# Side-chain chemistry at the interface of a minibinder and a bacterial glutaredoxin

A small, soluble protein such as bacterial glutaredoxin poses an awkward chemical problem, because its surface mixes nonpolar side chains with charged groups that are already well solvated. A binder must gain enough from burying the former to pay for any water it strips from the latter.

The glutaredoxin target had the sequence: MAKVRMYCTRFCPYCIMAIRLLTKKGQEIEKIFVDDDPSLRDHMIEESQGRTTVPQIFIDEAHIGGYTDMVQLDHNDALDSLLTAEAAI

The starting minibinder, 67 residues long, had the sequence: RHRFPFTGFDADDAAFLRSFYRDVRRQLREALRRGDGNERIIRILREVLPIIQEMLDNGEYFLAAED

The predicted pose of the binder on its target:
């Protein structure tokens, strides 16, 4: 399985739905909570090419974007390949 | 309705959001009652509730779209 990192907040409904989507696929997630952490929020923005919103999702260090971006990948049948790490070879 | 592979909103998601709504509302009531001075968390909880409700309203309409 690929390595998934997600910047999120504890109460963000879109973050929760992103987590549920990945969990339904059996994917473990490294959650980086930025709730009360301006330094982590700044780090997120830097890694996310200037995006300031949560969630921000990374698969094997590739920036995927937020919830809607990930859902679009799943709709196009592109998400599972990224999660299984077969496409990384 | 046709069966589709999906990653969208389903009944398990609705149940989860209802539980989340109850938990957020409970935490908000407790924070206001105690007066812990955490104005940031109170504001966040107040802003989150209508978002959860909107997602539930949209999901229930979608689930009930037999009409």
């Amino acid at each position: 399985m690929a390595k998934v990192r997600m910047y999120c907040t504890r109460f963000c409904p879109y973050c929760i739905m992103a987590i549920r989507l990945l969990t339904k696929k059996g994917q473990e997630i490294e959650k980086i909570f930025v709730d009360d952490d301006p330094s982590l929020r700044d780090h997120m923005i830097e890694e996310s090419q200037g995006r300031t919103t949560v969630p921000q999702i990374f698969i094997d260090e590739a920036h995927i974007g937020g919830y809607t971006d990930m859902v679009q990948l799943d709709h196009n049948d592109a998400l599972d390949s990224l999660l299984t790490a077969e496409a990384a070879i | 309705r046709h069966r589709f592979p999906f990653t969208g909103f389903d009944a398990d998601d609705a149940a989860f959001l209802r539980s989340f709504y109850r938990d957020v509302r409970r935490q908000l009531r407790e924070a206001l009652r105690r007066g812990d001075g955490n104005e940031r968390i109170i504001r966040i909880l107040r802003e989150v509730l209508p978002i959860i409700q909107e997602m539930l309203d949209n999901g229930e309409y979608f689930l009930a779209a037999e009409d």

All structures and binding outcomes described here were predicted computationally, and none was measured. Each mutant was made from the best design so far, termed the template, and compared with it. The starting design could not be placed reliably on the target, so its residues had no assignable contacts.

## M55Y

The binder's M55, in helix 2, was replaced by tyrosine. When this mutation was introduced, the prediction was looser binding, and the template was kept. Tyrosine puts a rigid, hydroxyl-bearing ring in place of a flexible thioether, but without a dependable pose neither feature could be blamed.

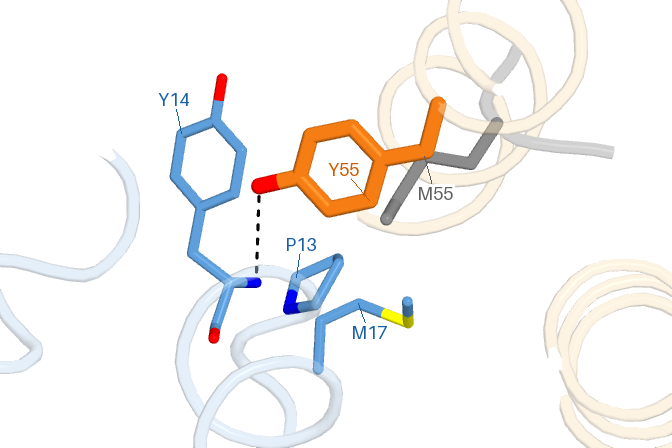
M55Y near target P13, Y14 and M17, with the old side chain in gray, the new one in orange and target residues in blue. These views use one predicted model apiece and draw its polar contacts as dashes; a bond that most other predictions lack is treated as absent in the text.

## D13N, L17M and L45I

This mutant neutralized the binder's D13 and exchanged two leucines, L17 in helix 1 and L45 in helix 2, for residues of similar size. Binding dropped, according to the model. The complex remained uncertain, and the loss of charge could not be separated from the changes in shape.

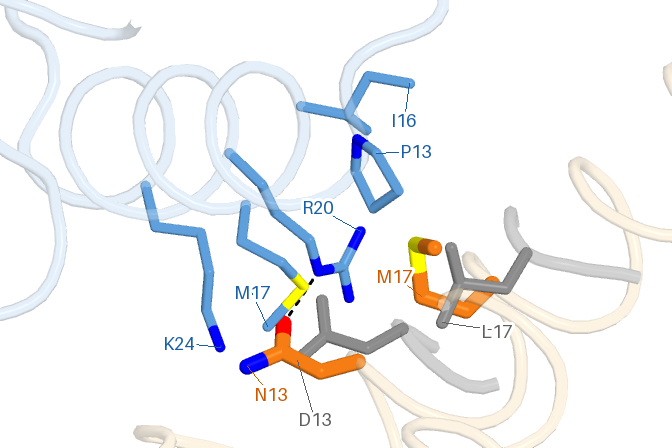
D13N and L17M with target P13, I16, M17, R20 and K24.

## F9Y, D12N and V24L

F9Y added a hydroxyl to the binder's N-terminal loop, while D12N removed a charge and V24L added bulk in helix 1. The computed expectation was that together they weakened binding. No trustworthy contacts emerged to explain why.

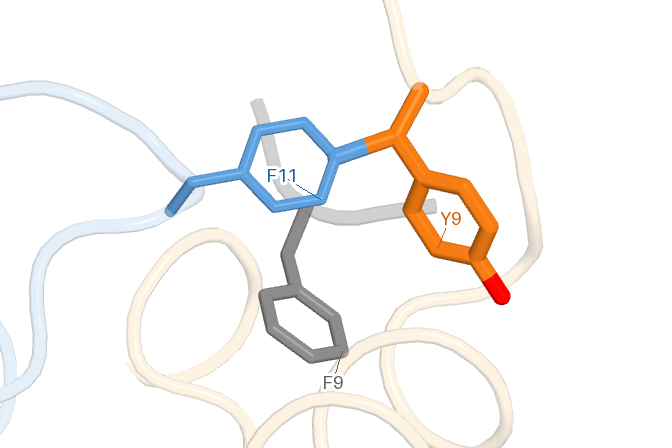
F9Y beside target F11, with the template laid onto the mutant's pose.

## T7A, I42P and M55F

The binder's loop residue T7 was trimmed to alanine, and helix 2 received a proline and a phenylalanine. With these introduced, predicted binding stayed about level, and none was retained. The pose was still unresolved. Proline usually disturbs a helix, so the level result may have concealed opposing effects.

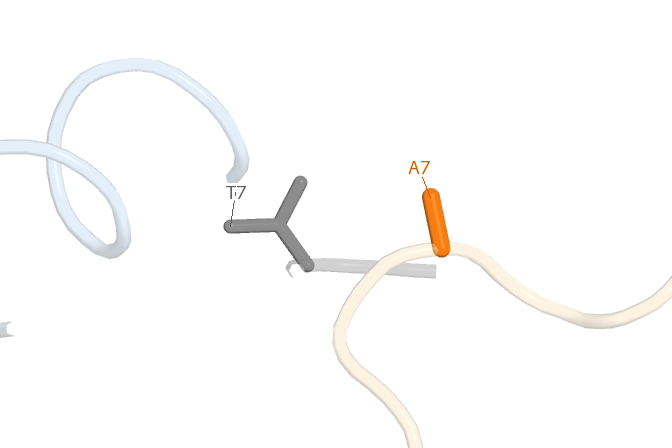
T7A, with the template superposed on the mutant's pose and no target residue near enough to draw.

## V24P, R40P and I51L

Prolines were tried at the binder's V24 and R40, one in each helix, together with I51L in helix 2. Modelled binding fell, again without a reliable pose. Proline lacks the amide hydrogen used in helical hydrogen bonds, making damage to the fold a possible cause.

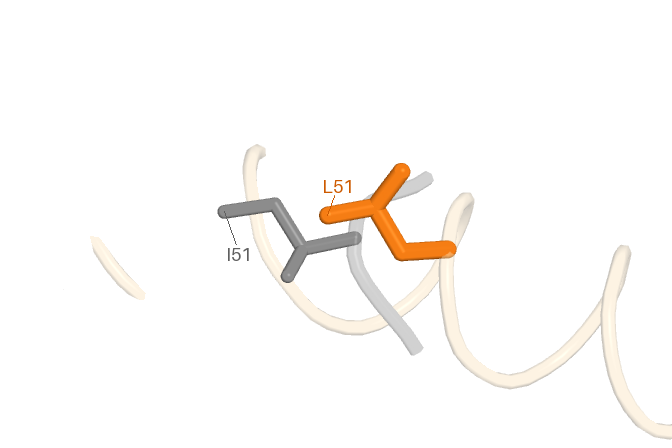
I51L, with the template overlaid on the mutant's pose and no target residue within drawing range.

## D10V

The binder's D10, in the loop preceding helix 1, exchanged its carboxylate for a branched hydrocarbon. The prediction suggested that this weakened binding. Although no contacts could be assigned, the lone substitution implied that aspartate suited the position better than valine.

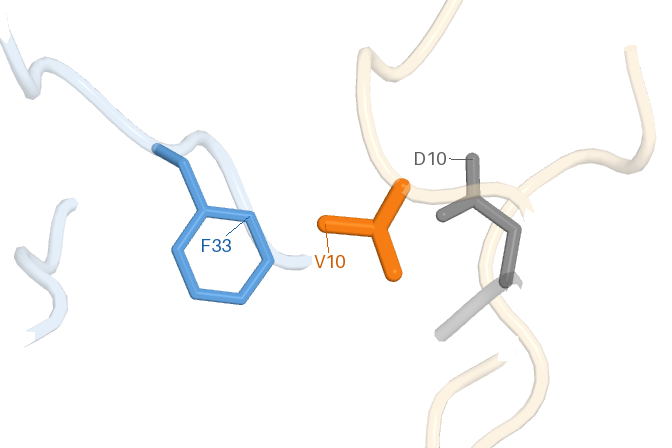
D10V near target F33, with the template laid onto the mutant's pose.

## F9E, I51M and I52V

An acid replaced the binder's loop residue F9, and adjacent isoleucines in helix 2 became methionine and valine. On introducing these, the model showed roughly steady binding, and the template stood. Since neither design docked convincingly, this was little evidence that the positions were unimportant.

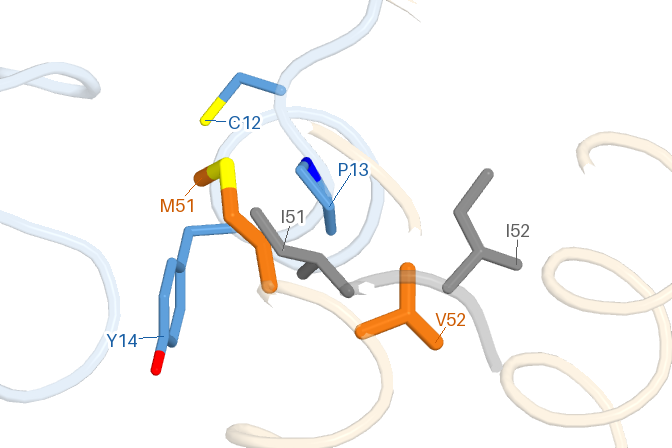
I51M and I52V with target C12, P13 and Y14.

## R40S

A short, neutral serine was tried in place of the binder's cationic R40 in helix 2. Binding held about steady in the model, and arginine stayed. The mutant's placement was uncertain, and the charge appeared to matter little in this background.

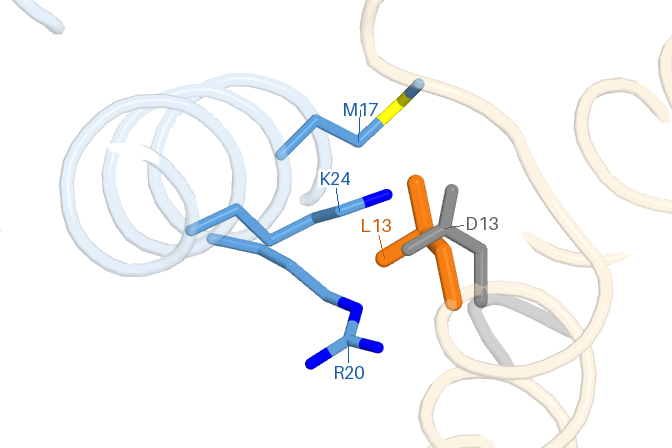
R40S with target D35 and D36.

## D13L

The binder's D13 in helix 1 became leucine, which is similarly branched but nonpolar. The calculation indicated weaker binding, with no dependable pose. Like the earlier mutant containing D13N, this result was consistent with a preference for negative charge here.

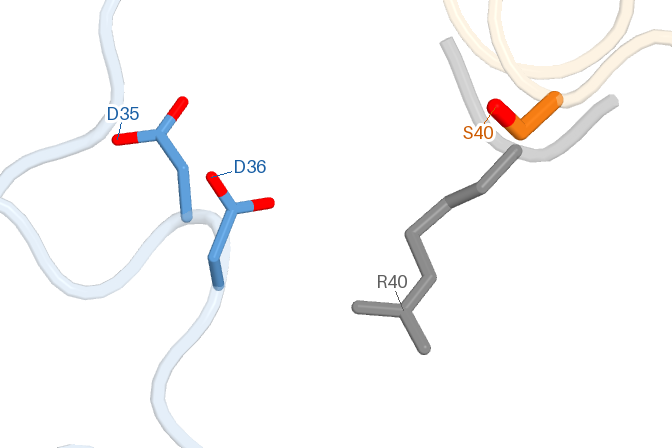
D13L with target M17, R20 and K24.

## F16M and F20L

Two aromatic rings, a turn apart on the binder's helix 1, gave way to methionine and leucine. Once both changes were made, looser binding was predicted. Lost packing surface was a plausible cause, though the complex was too uncertain to show it.

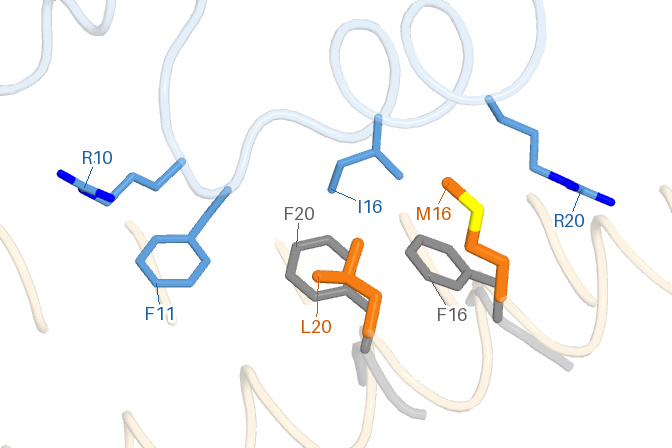
F16M and F20L with target R10, F11, I16 and R20.

## F16M, R40K and M55P

F16M was tried again in the binder's helix 1, now with a charge-preserving lysine and a proline in helix 2. Computed binding declined, and no credible pose appeared. The proline may have distorted its helix, but its effect was not isolated.

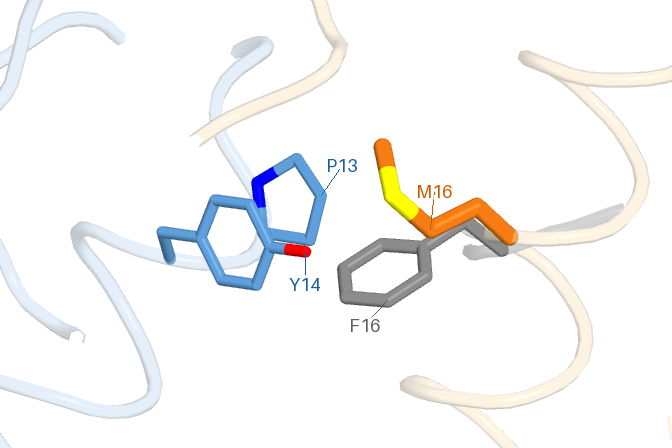
F16M near target P13 and Y14, with the template superposed on the mutant's pose.

## L17Q, R40H and V48L

The binder's L17 in helix 1 became polar, while in helix 2 R40 became a mostly neutral histidine and V48 grew by one carbon. The expected effect was weaker binding, for which the unresolved complex offered no explanation. The starting design remained the template.

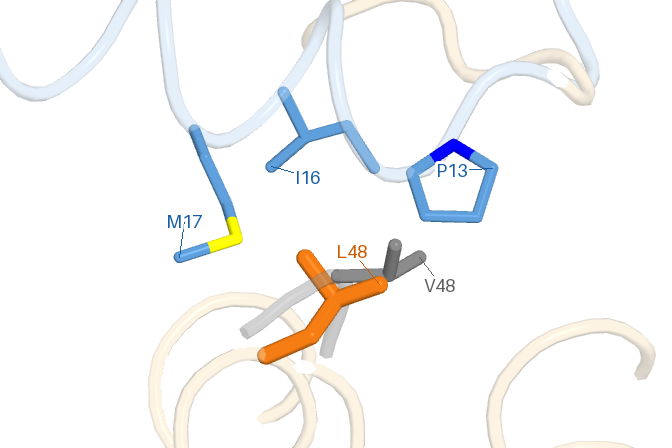
V48L near target P13, I16 and M17, with the template overlaid on the mutant's pose.

## F4L

The binder's F4, an N-terminal loop residue with no assignable partner, became leucine. When this mutation was introduced, the prediction was tighter binding, and the mutant became the template.

L4 made no consistent contact with the target, so direct packing did not explain the gain; the smaller side chain may have let the loop settle differently. The binder could now be placed on the target, and its contacts could be examined.

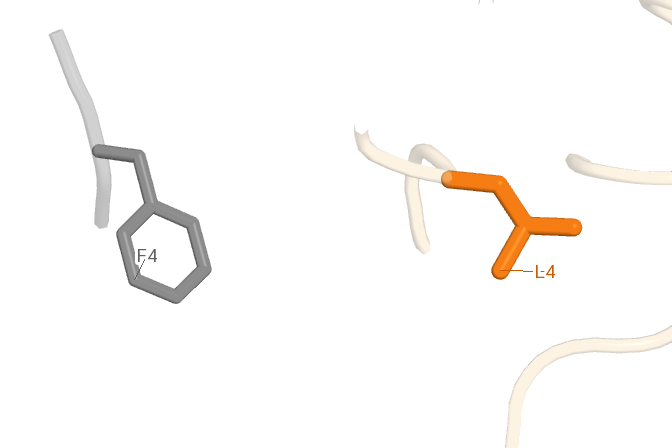
F4L, with the previous template laid onto the mutant's pose and no target residue close enough to show.

## F6T, F9V and D13Y

These mutations removed two rings from the binder's loop and an acid from helix 1. F6 had rested against target Q72 and H75, and F9 against target M17. The binder's D13 had also touched M17 while forming salt bridges with target R20 and K24. Binding dropped sharply, according to the model, and the mutant was set aside.

No reliable pose survived. Tyrosine cannot replace a carboxylate between two cations, which agreed with the earlier results at position 13, although the smaller loop residues may also have cost packing.

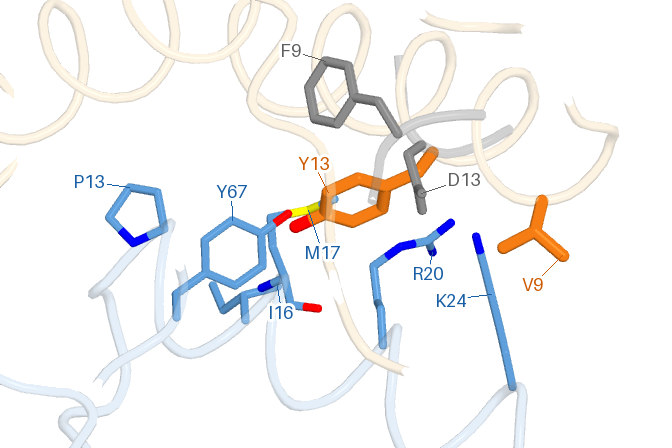
D13Y and F9V, with the mutant laid onto the template's pose beside target P13, I16, M17, R20, K24 and Y67.

## V48A and M55F

In the binder's helix 2, V48 was shortened and M55 made aromatic. The valine had contacted target F11 and P13, and the methionine had lain across target P13, Y14 and M17. The computed expectation was that the pair strengthened binding, and both joined F4L in the template.

A48 kept only the contact with P13, whereas F55 retained the methionine's partners and also reached target Y67. Elsewhere, binder T7 gained packing against target D74, and the backbone of binder G8 formed a hydrogen bond to target K24, while binder F16 lost contact with target M17.

A phenyl ring plausibly filled this largely nonpolar patch more completely, perhaps with alanine allowing the helix to adjust. Neither mutation was tested alone, however. In the starting background M55Y had been unfavorable and another combination containing M55F neutral, so a ring at this position was no guarantee of improvement.

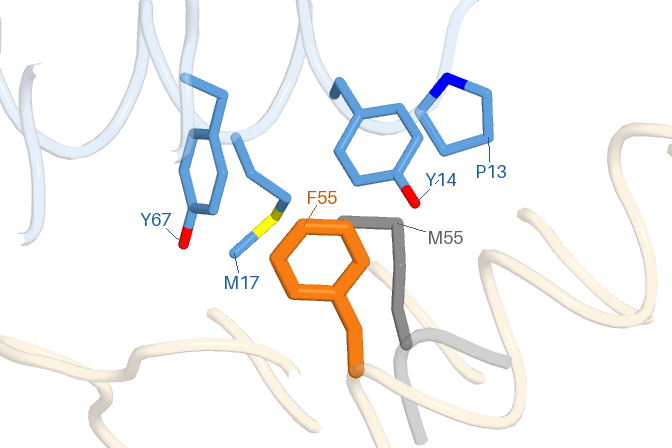
M55F with target P13, Y14, M17 and Y67.

## V24H

Histidine replaced the binder's V24, a helix 1 residue with no persistent target contact. With it introduced, the model showed looser binding, and valine was kept.

H24 lay against target F11, and the binder adopted a different pose, suggesting that the new contact came at the expense of a better arrangement. Mutants carrying leucine or proline here had also lost ground, though alongside other changes.

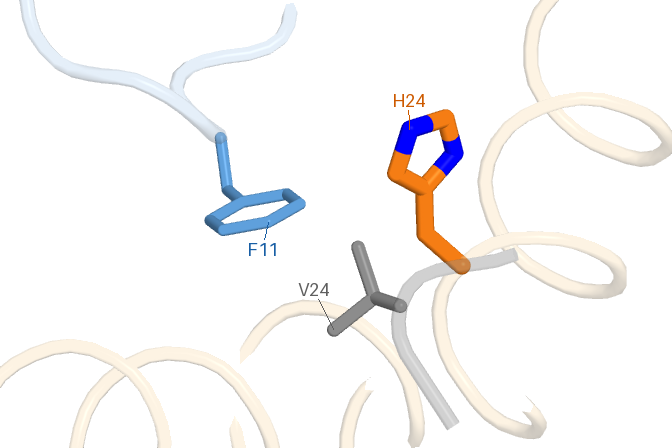
V24H beside target F11, with the template superposed on the mutant's pose.

## D13Y, F16G and I44Y

Tyrosines were tried at the binder's D13 and I44, with glycine at F16. In helix 1, D13 had paired with target R20 and K24 and touched M17, while F16 had leaned on target I16 and R20. In helix 2, I44 had met target F11. Modelled binding fell steeply, leaving the template unchanged.

The binder could no longer be positioned with confidence. Both mutants containing D13Y thus fared very poorly, but here glycine also removed a packing surface and may have loosened the helix, and the effect of Y44 was unknown.

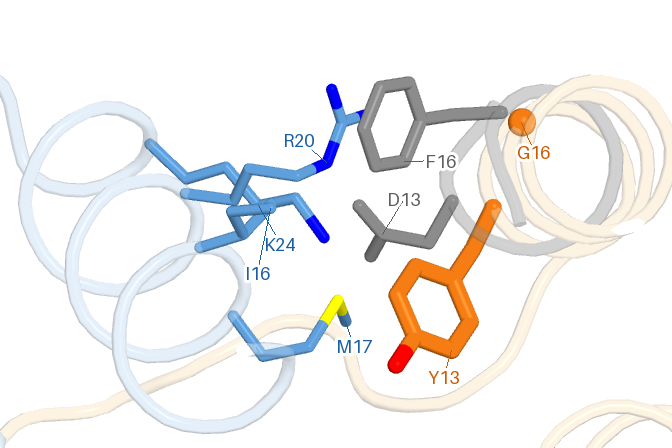
D13Y and F16G, with the mutant overlaid on the template's pose near target I16, M17, R20 and K24.

## H2R and F20L

The binder's H2, a loop residue without a stable partner, became arginine. Its F20, which had covered target P13 and I16 from helix 1, became leucine. The prediction pointed to weaker binding, and neither mutation was carried forward.

R2 likewise found no stable partner, while L20 lost P13 and only grazed I16. The shorter reach of leucine was therefore the likelier cause, in keeping with the earlier F16M and F20L mutant, although F20L was never examined alone.

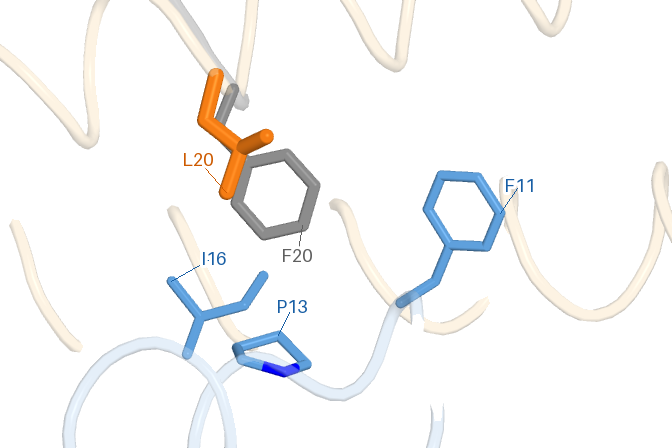
F20L with target F11, P13 and I16.

## P5V, T7A and I41F

Two mutations fell in the binder's loop and one in helix 2. P5 had touched target T68, and T7 had packed against target V71, D74 and H75, with a hydrogen bond to D74. The binder's I41 had contacted target F11. When all three were introduced, much tighter binding was predicted, and the mutant became the template.

The loop now made backbone hydrogen bonds from L4, V5 and A7 to target Y67, H75 and D74, respectively. Binder F6 gained packing against target M17 and L21, and F41 maintained the contact with target F11. The hydrogen bond from binder G8 to target K24 disappeared, as did the packing of binder D13 against target M17.

Replacing proline frees a backbone amide and relaxes the chain's geometry, which may have let the loop lie along the target, while F41 offered ring-to-ring packing. The credit could not be divided, and T7A had previously appeared in a mutant with little predicted change.

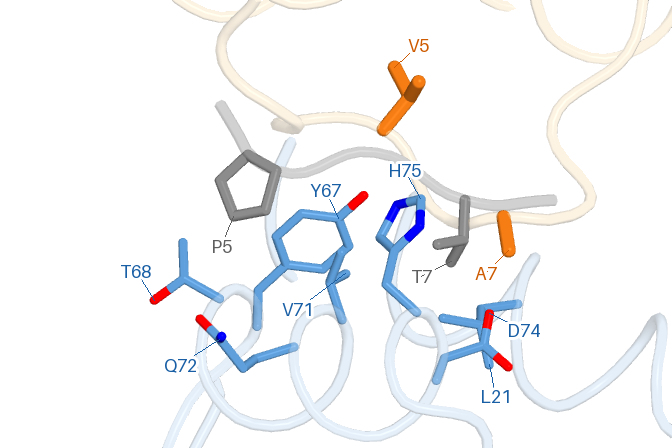
T7A and P5V with target L21, Y67, T68, V71, Q72, D74 and H75.

## The resulting design and the target's preferences

The best design overall carried F4L, P5V, T7A, I41F, V48A and M55F. Its interface was modelled with confidence, and its predicted binding was far better than that of the start.

Its sequence was: RHRLVFAGFDADDAAFLRSFYRDVRRQLREALRRGDGNERFIRILREALPIIQEFLDNGEYFLAAED

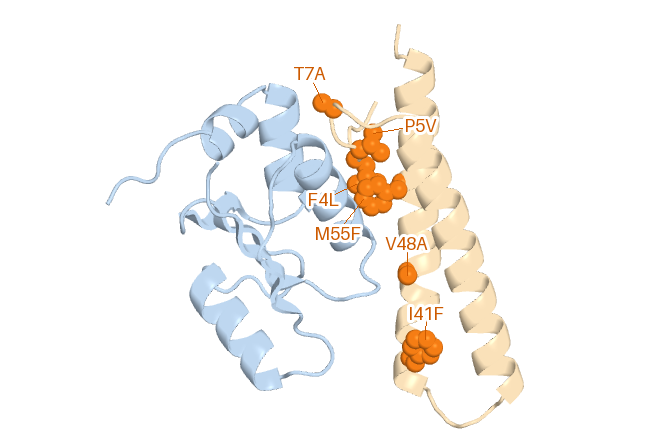
The final complex, with the target in pale blue, the binder in pale orange and side chains that differ from the start as orange spheres.

The predictions favored broad nonpolar coverage of target F11, P13, Y14, I16 and M17. From the binder's helix 2, F41 and L45 met F11, while a small A48 joined I51 and I52 around P13, and F55 spanned P13, Y14, M17 and Y67. Helix 1 supplied the rings of F16 and F20 over target I16, and L17 against target M17. Most of these assignments rested on modelled contacts and combined mutations.

Beside this patch, the predictions favored acids at binder positions 10 and 13. In the final model D10 paired with target K24, and D13 with target R20 and K24, and a nonpolar replacement of either alone had been unfavorable. Binder R40 paired with target D36, although serine had been tolerated there in the starting design. The preferred loop had leucine at position 4, aromatic F6 and F9 against target M17, and a backbone able to hydrogen-bond to target Y67, D74 and H75.

The predictions argued against neutralizing D10 or D13, placing histidine at binder position 24, and combinations that removed the rings at positions 6, 16 or 20. No mutant with an added helical proline improved on its template. What they favored was a nonpolar helical face, flanked by acids for the target's basic residues and a loop that engaged the target through its backbone.